Scientist: A phenylalanine sits in a loop between helices of our target, the transcriptional repressor NrdR.

The target sequence is: MRCPFCAHDDSQVKDSRPTDDGAAIRRRRQCEGCGARFTTFERIQLREMTVVKSDGRREVFDRSKLERSISVACRKRPVDPARIERLATAIQRQIETSGDSEIPAASVGGMVMDGLKALDSVAYIRFASVYKDFREAKDFEDFAGAVSEAGRDG

The starting minibinder, where all swaps are made, is: MTRDEADARFVERVQARYPNLRRIVERTGASLRPADLGLAWLRDDEGERLAVSAELILTLNGQEIEIGPFLVPDDPELIAAVRALHR

Structure prediction before any mutation:
Amino acid sequence: MRCPFCAHDDSQVKDSRPTDDGAAIRRRRQCEGCGARFTTFERIQLREMTVVKSDGRREVFDRSKLERSISVACRKRPVDPARIERLATAIQRQIETSGDSEIPAASVGGMVMDGLKALDSVAYIRFASVYKDFREAKDFEDFAGAVSEAGRDG
Amino acid sequence: MTRDEADARFVERVQARYPNLRRIVERTGASLRPADLGLAWLRDDEGERLAVSAELILTLNGQEIEIGPFLVPDDPELIAAVRALHR
């Protein structure tokens, strides 16, 4: 968790308590870089979710892995890290509220692509060029449109 | 092998591994060319393998977008060609 005072990435948890509604854990932290104390509210994952890969492999849904994948797609792009965090949170919520204990990796990929499309055209193009399941003529038209938009946005 | 031949071989190998890229080229008229070809180690369960690596430049509707990077392992001729090119 990044320190809000000096941007150092390492902090030590000094205290952890659930919030009154039990939906998050409040953690008091001390930055290992500058010594400042700050609080984080860390959402409690309500249940474990399994991601099923196209080859049949199963993995536990990993919020940190999801967030890193979005960040990699956004590399060298002027995308606010807070927007990346919000997208990852939105995807996690959508998965958790789906009612299924398992979700196909392709469905997670679709949610990522939809979010990237709104976030940054180049990040979308990078991700979609490898991961999108192109099935219809419109899929290719949408891709070409994203390329044109990336050029206008510069 | 010439630089142009190495570039073409790299793109062909990448399209073989990522059929979406071939479909994009065929359906949209996009073209692909590698940026600078380099060498990278690819790690898997059986150990480390040397691969040729590059970003691809996708050109479509007058726009150029850098995608990747991509890795092509197990191609000694391509590796030798990249080694002959100074980095």
């Amino acid at each position: 968790m990044r320190c809000p005072f000096c941007a150092h990435d390492d902090s030590q948890v000094k205290d952890s308590r659930p919030t009154d509604d039990g939906a998050a854990i409040r953690r008091r932290r001390q930055c290992e870089g500058c010594g400042a104390r700050f609080t984080t509210f860390e959402r409690i994952q309500l249940r474990e979710m399994t991601v099923v890969k196209s080859d049949g492999r199963r993995e536990v849904f990993d919020r940190s892995k999801l967030e890193r994948s979005i960040s990699v797609a956004c590399r060298k792009r002027p995308v606010d890290p807070a927007r990346i965090e919000r997208l990852a949170t939105a995807i996690q919520r959508q998965i958790e509220t789906s009612g299924d204990s398992e979700i196909p990796a392709a469905s997670v990929g679709g949610m990522v692509m939809d979010g990237l499309k709104a976030l940054d055209s180049v990040a979308y193009i990078r991700f979609a060029s490898v991961y999108k399941d192109f099935r219809e003529a419109k899929d290719f038209e949408d891709f070409a449109g994203a390329v044109s938009e990336a050029g206008r946005d510069g | 092998m010439t630089r142009d031949e190495a570039d073409a071989r790299f793109v062909e190998r990448v399209q073989a591994r990522y059929p979406n890229l071939r479909r994009i080229v065929e359906r949209t008229g996009a073209s692909l060319r590698p940026a600078d070809l380099g060498l990278a180690w690819l790690r898997d369960d059986e150990g480390e393998r040397l691969a040729v690596s590059a970003e691809l430049i996708l050109t479509l509707n007058g726009q150029e977008i850098e995608i990747g990077p991509f890795l092509v392992p197990d191609d000694p001729e391509l590796i030798a060609a990249v080694r002959a090119l100074h980095r």

Colleague: Every structure and outcome here comes from computation, not from measurement.

Scientist: What does N20D+Q63H do, in helix 2 and strand 5?

Colleague: The starting design has no reliable placement on NrdR, so its contacts are unknown. This variant is predicted to bind more weakly. It cannot be placed either, leaving the cause open.

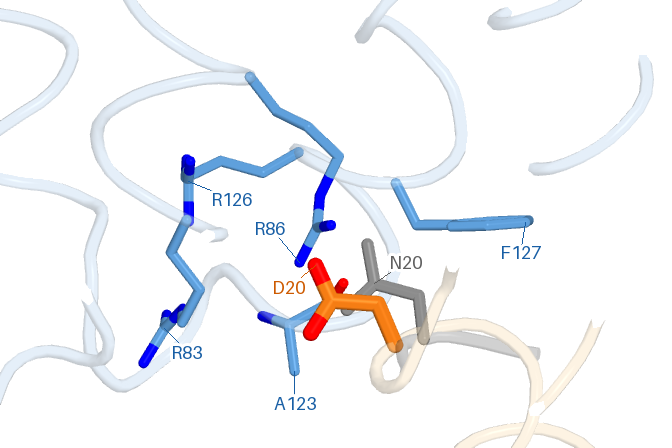
N20D near target Arg83, Arg86, Arg126 and Phe127, with the old binder overlaid on the new pose, the old side chain gray, the new orange and target residues blue. Dashes in these pictures mark polar contacts in a single prediction; some don't hold up in repeat predictions, and the text doesn't count them.

Scientist: And R27W+N61L, in helix 2 and a loop?

Colleague: It underperforms the start in silico. Both side chains become hydrophobic, but no trustworthy contacts explain the decline.

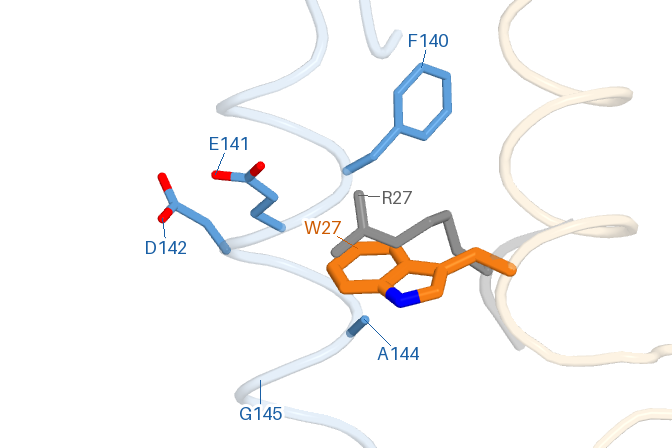
R27W near target Phe140, Glu141 and Ala144, with the old binder overlaid on the new pose.

Scientist: What about R27I+L58A, which also shortens a strand 4 side chain?

Colleague: Predicted binding is about the same. The docking stays uncertain, and the start remains the current lead.

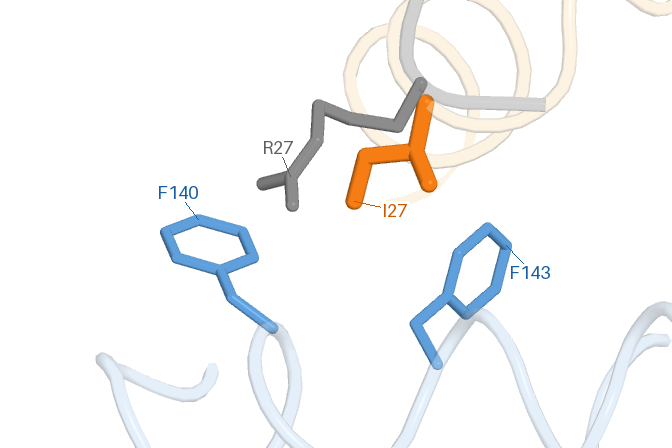
R27I beside target Phe140 and Phe143, with the old binder superimposed on the new pose.

Scientist: R23E+E55G reverses a charge in helix 2 and removes one from a loop. What follows?

Colleague: A poorer predicted binder than the start, with no dependable geometry to say why.

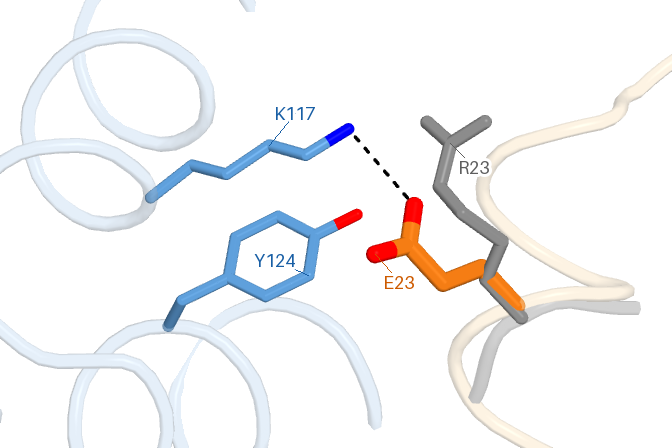
R23E near target Lys117 and Tyr124, with the old binder overlaid on the new pose.

Scientist: And moving the arginine along helix 2, with N20R+R23Q?

Colleague: That is expected to be a weaker binder than the start. Its position on the target is also unresolved.

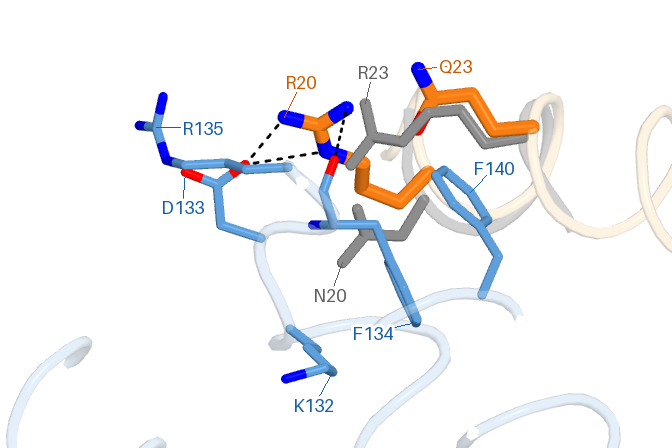
N20R+R23Q near target Asp133, Phe134 and Phe140, with the old binder superimposed on the new pose.

Scientist: How does N20S+G68N fare, in helix 2 and a loop?

Colleague: It is predicted to bind more tightly and becomes the current lead. The complex now has a credible arrangement. Binder Ser20 hydrogen-bonds to the backbone of target Ser129 and Val130 and touches the loop phenylalanine, Phe134, while binder Asn68 rests against target Arg126. A small hydroxyl probably fits well so near the backbone, though either swap could be responsible.

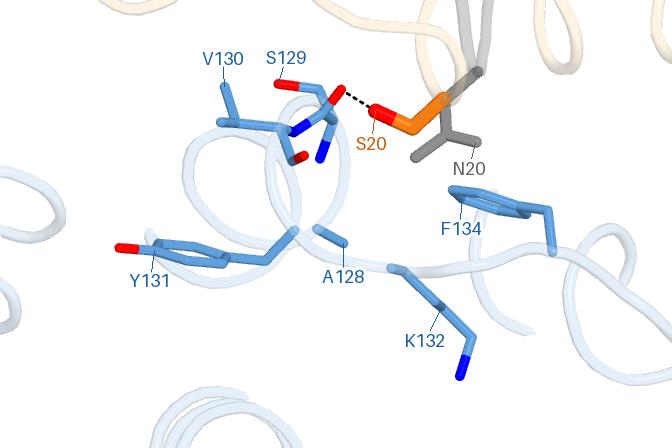
N20S among target Ser129, Val130, Lys132 and Phe134.

Scientist: From there, what does R27Y+Q63E do?

Colleague: Binder Arg27 lies against target Phe140, and binder Gln63 against target Val147 and Gly151. The variant is a far poorer predicted binder and loses its defined placement. A charge beside that nonpolar patch may be costly, but the swaps are not separated.

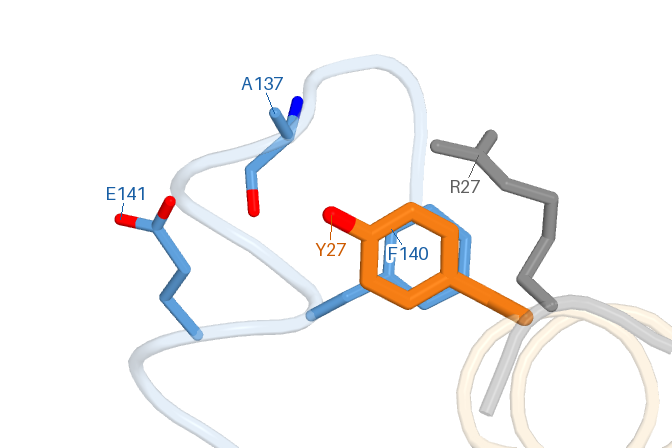
R27Y near target Ala137, Phe140 and Glu141, with the variant overlaid on the earlier pose.

Scientist: And R27M+P69D?

Colleague: Besides that same arginine, this replaces binder Pro69, a loop residue grazing target Arg75. It underperforms the current lead badly in silico. No reliable docking remains; losing proline's rigidity might contribute.

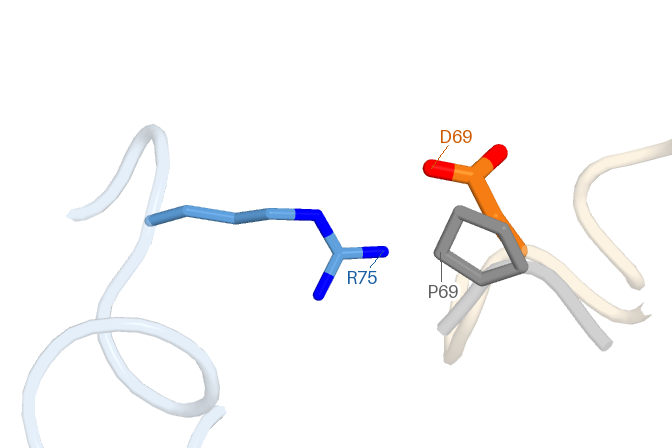
P69D beside target Arg75.

Scientist: What happens with L60M+I67L?

Colleague: Binder Leu60, in strand 4, contacts target Phe143, Ala144 and Val147, and the binder's loop residue Ile67 contacts target Arg126. The variant is expected to be a much stronger binder, and both swaps are kept. The new side chains have the same partners, but contacts shift elsewhere. Binder Ser20 trades its hydrogen bond to the backbone of target Ser129 for one to that of Lys132, and leans on Val130. Binder Leu21 gains a backbone-to-backbone hydrogen bond with target Ser129, while binder Asn68 leaves target Arg126. Perhaps the altered hydrophobic shapes let the whole binder settle better.

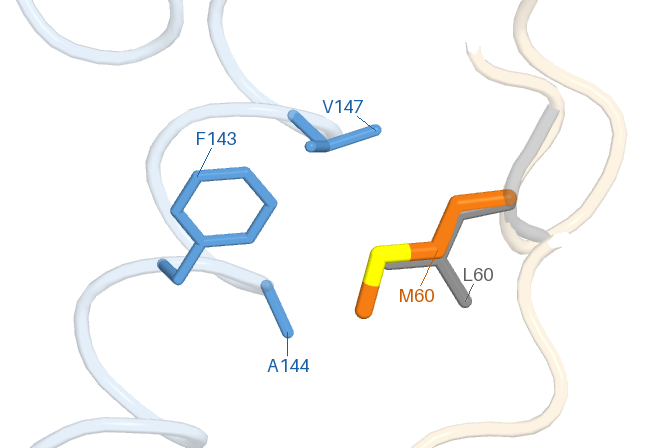
L60M against target Phe143, Ala144 and Val147.

Scientist: What about K at 23 and Y at 27, the helix 2 pair R23K+R27Y?

Colleague: Binder Arg23 forms a salt bridge with target Asp133 and touches Phe134 and Phe140; binder Arg27 also meets that last ring. The variant outperforms the current lead in silico and replaces it. Binder Lys23 keeps those contacts and adds a hydrogen bond to the backbone of target Phe134, while binder Tyr27 spans target Ala137 and Phe140. Either addition could help. Since tyrosine is acceptable here, the earlier R27Y+Q63E setback may reflect the glutamate or the different background.

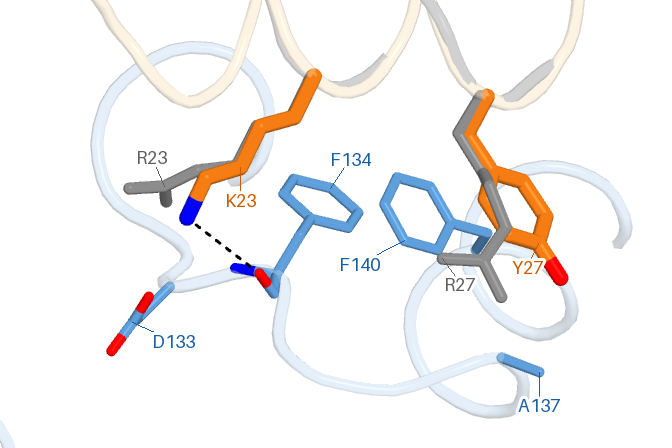
R23K+R27Y with target Asp133, Phe134, Ala137 and Phe140.

Scientist: And the loop swaps E55S+N68D?

Colleague: Binder Glu55 forms salt bridges with target Arg75 and Lys76, and binder Asn68 now hydrogen-bonds to the backbone of target Val72. This variant is predicted to bind far more weakly. Binder Asp68 pairs with target Arg75 and Arg126, but Ser55 finds no lasting partner. Binder Glu66 also loses target Lys76, and binder Pro69 loses target Arg75. Apparently the placement of a negative charge matters, since the new bridges fail to compensate.

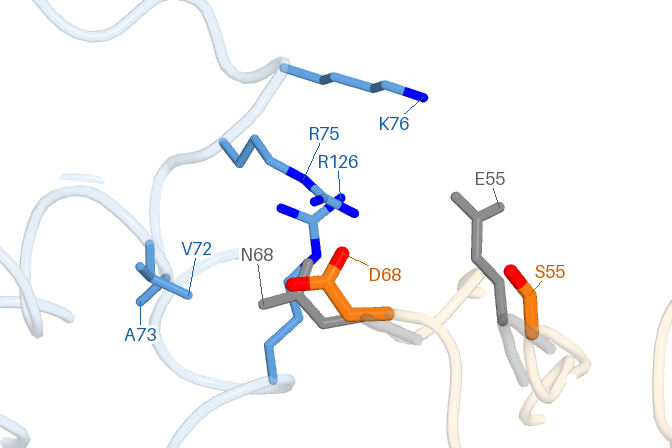
E55S+N68D near target Val72, Arg75, Lys76 and Arg126.

Scientist: How does K23R+F70L compare?

Colleague: Binder Lys23 holds target Asp133, Phe134 and Phe140, and binder Phe70, in strand 6, touches target Val130. The result is roughly a tie in silico, so the current lead stays. Binder Arg23 keeps the backbone hydrogen bond and packing but lacks the salt bridge, Leu70 still reaches target Val130, and binder Asp45 gains a bridge to target Arg57. Both positions seem to tolerate similar side chains, unless the effects cancel.

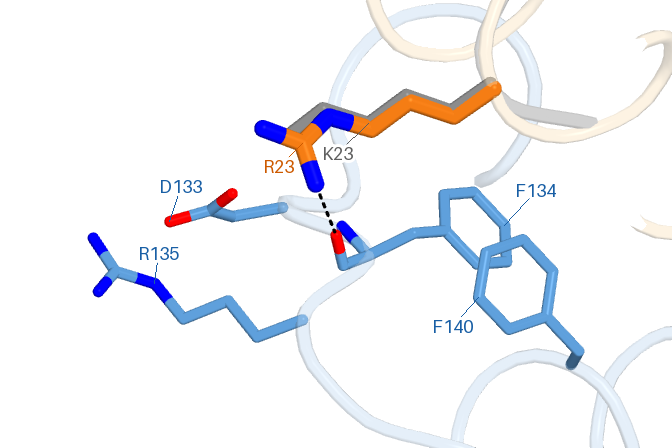
K23R beside target Asp133, Phe134, Arg135 and Phe140.

Scientist: What if L67I+N68G restores two starting residues?

Colleague: Binder Leu67 rests on target Arg126, with Asn68 bonded to the target's Val72 backbone. A much poorer predicted binder results. Binder Ile67 still touches target Arg126, and Gly68 makes a backbone hydrogen bond to target Arg75, but binder Glu55 loses target Lys76 and Pro69 slips off target Arg75. Glycine may loosen the loop, or isoleucine's branching may reshape it.

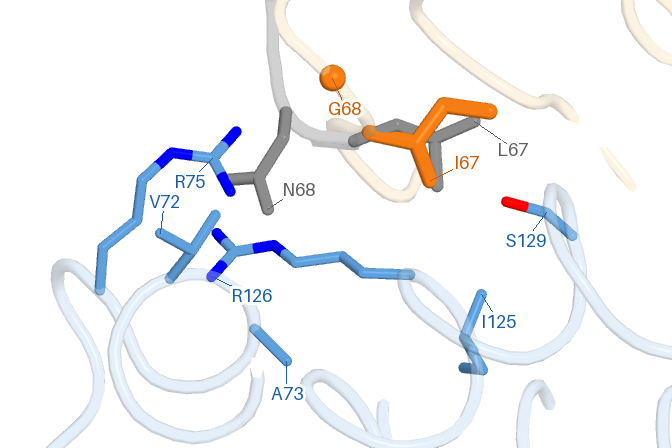
L67I+N68G near target Val72, Arg75, Ile125 and Arg126.

Scientist: And I24K+E55Q?

Colleague: Binder Ile24, in helix 2, nestles against target Ser129, Phe134 and Phe143, while Glu55 pairs with the target's Arg75 and Lys76. The variant is expected to be a far weaker binder, and its placement becomes uncertain. It plausibly pushes a charge between aromatic rings while removing a useful charge elsewhere.

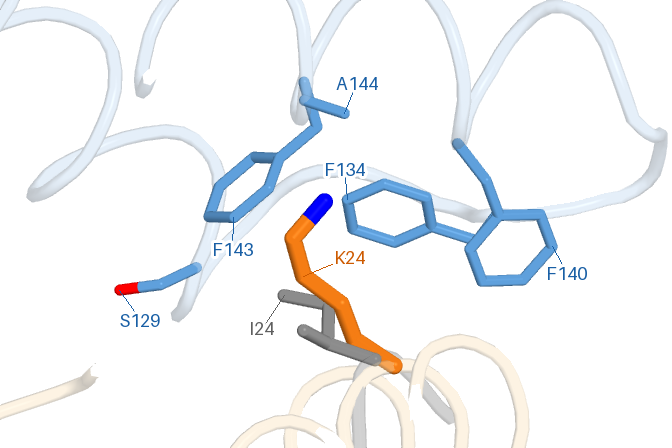
I24K among target Ser129, Phe134 and Phe143, with the variant overlaid on the earlier pose.

Scientist: What does M60F+P69D give?

Colleague: Binder Met60 covers target Phe143, Ala144 and Val147, and Pro69 sits against target Arg75. In silico, it underperforms by a wide margin. Binder Phe60 keeps the alanine and valine but misses target Phe143, and Asp69 only brushes target Arg75 despite its opposite charge. A rigid ring may fit less well than flexible methionine, though both variants containing P69D fare poorly, so that swap is equally suspect.

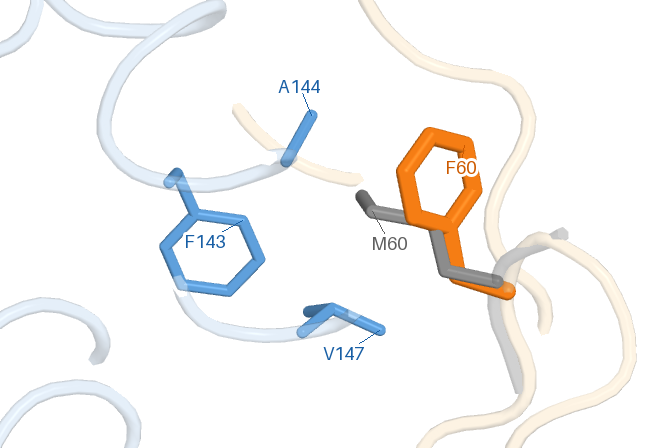
M60F beside target Phe143, Ala144 and Val147.

Scientist: And E55R+E66I?

Colleague: Both binder glutamates bridge to target Arg75 and Lys76, and Glu66, in strand 5, also has a backbone hydrogen bond to target Arg126. The variant is predicted to bind much more weakly. Neither new residue holds a steady contact, the binder shifts, and its Pro69 leaves target Arg75. Lost attraction, perhaps with repulsion from the new arginine, is the likely cause.

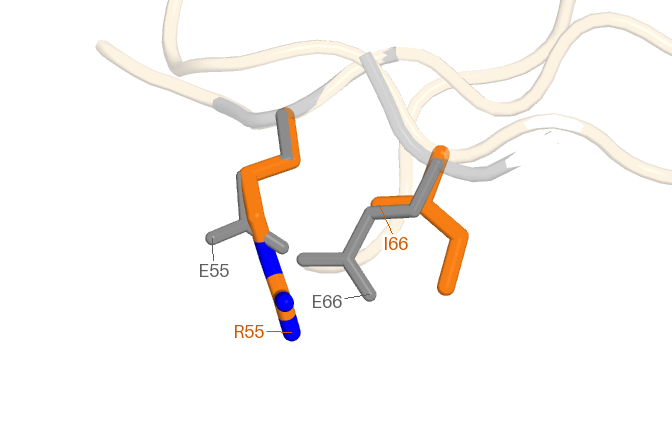
E55R+E66I with the old binder overlaid on the new pose and no target residue near enough to draw.

Scientist: Which design is best overall?

Colleague: The one carrying N20S+R23K+R27Y+L60M+I67L+G68N, a far better predicted binder than the start, with a confidently modelled interface.

Its sequence is: MTRDEADARFVERVQARYPSLRKIVEYTGASLRPADLGLAWLRDDEGERLAVSAELILTMNGQEIELNPFLVPDDPELIAAVRALHR

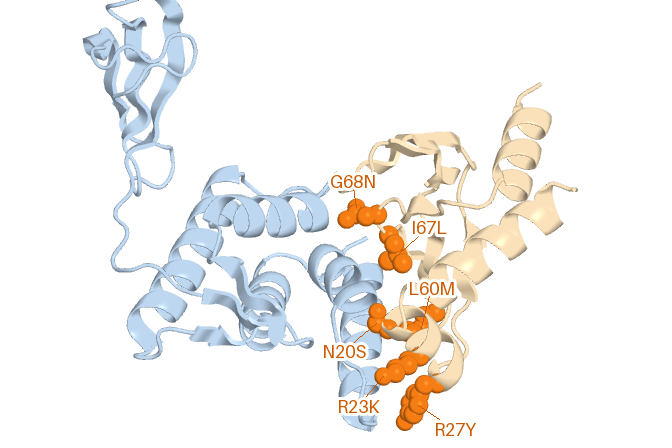
The final complex, with the target pale blue, the binder pale orange and side chains that differ from the start as orange spheres.

Scientist: So what does this target want from a binder?

Colleague: The swaps come in pairs, so individual preferences are inferences. Along the target's Ser129 to Phe134, the predictions favor a small hydrogen-bonding residue at binder position 20 and a positive one at 23, near target Asp133. Across target Phe134, Phe140, Phe143 and Val147, they favor hydrophobic cover from binder Ile24, Tyr27, Leu58 and a flexible Met60, edged by neutral Gln63.

Facing target Arg75 and Lys76, they favor glutamates at binder positions 55 and 66, supported by the binder's Leu67, Asn68 and Pro69 loop, with a hydrophobic residue at 70 against target Val130. They argue against removing those glutamates, putting charge at 24 or 63, or introducing glycine or aspartate into that loop.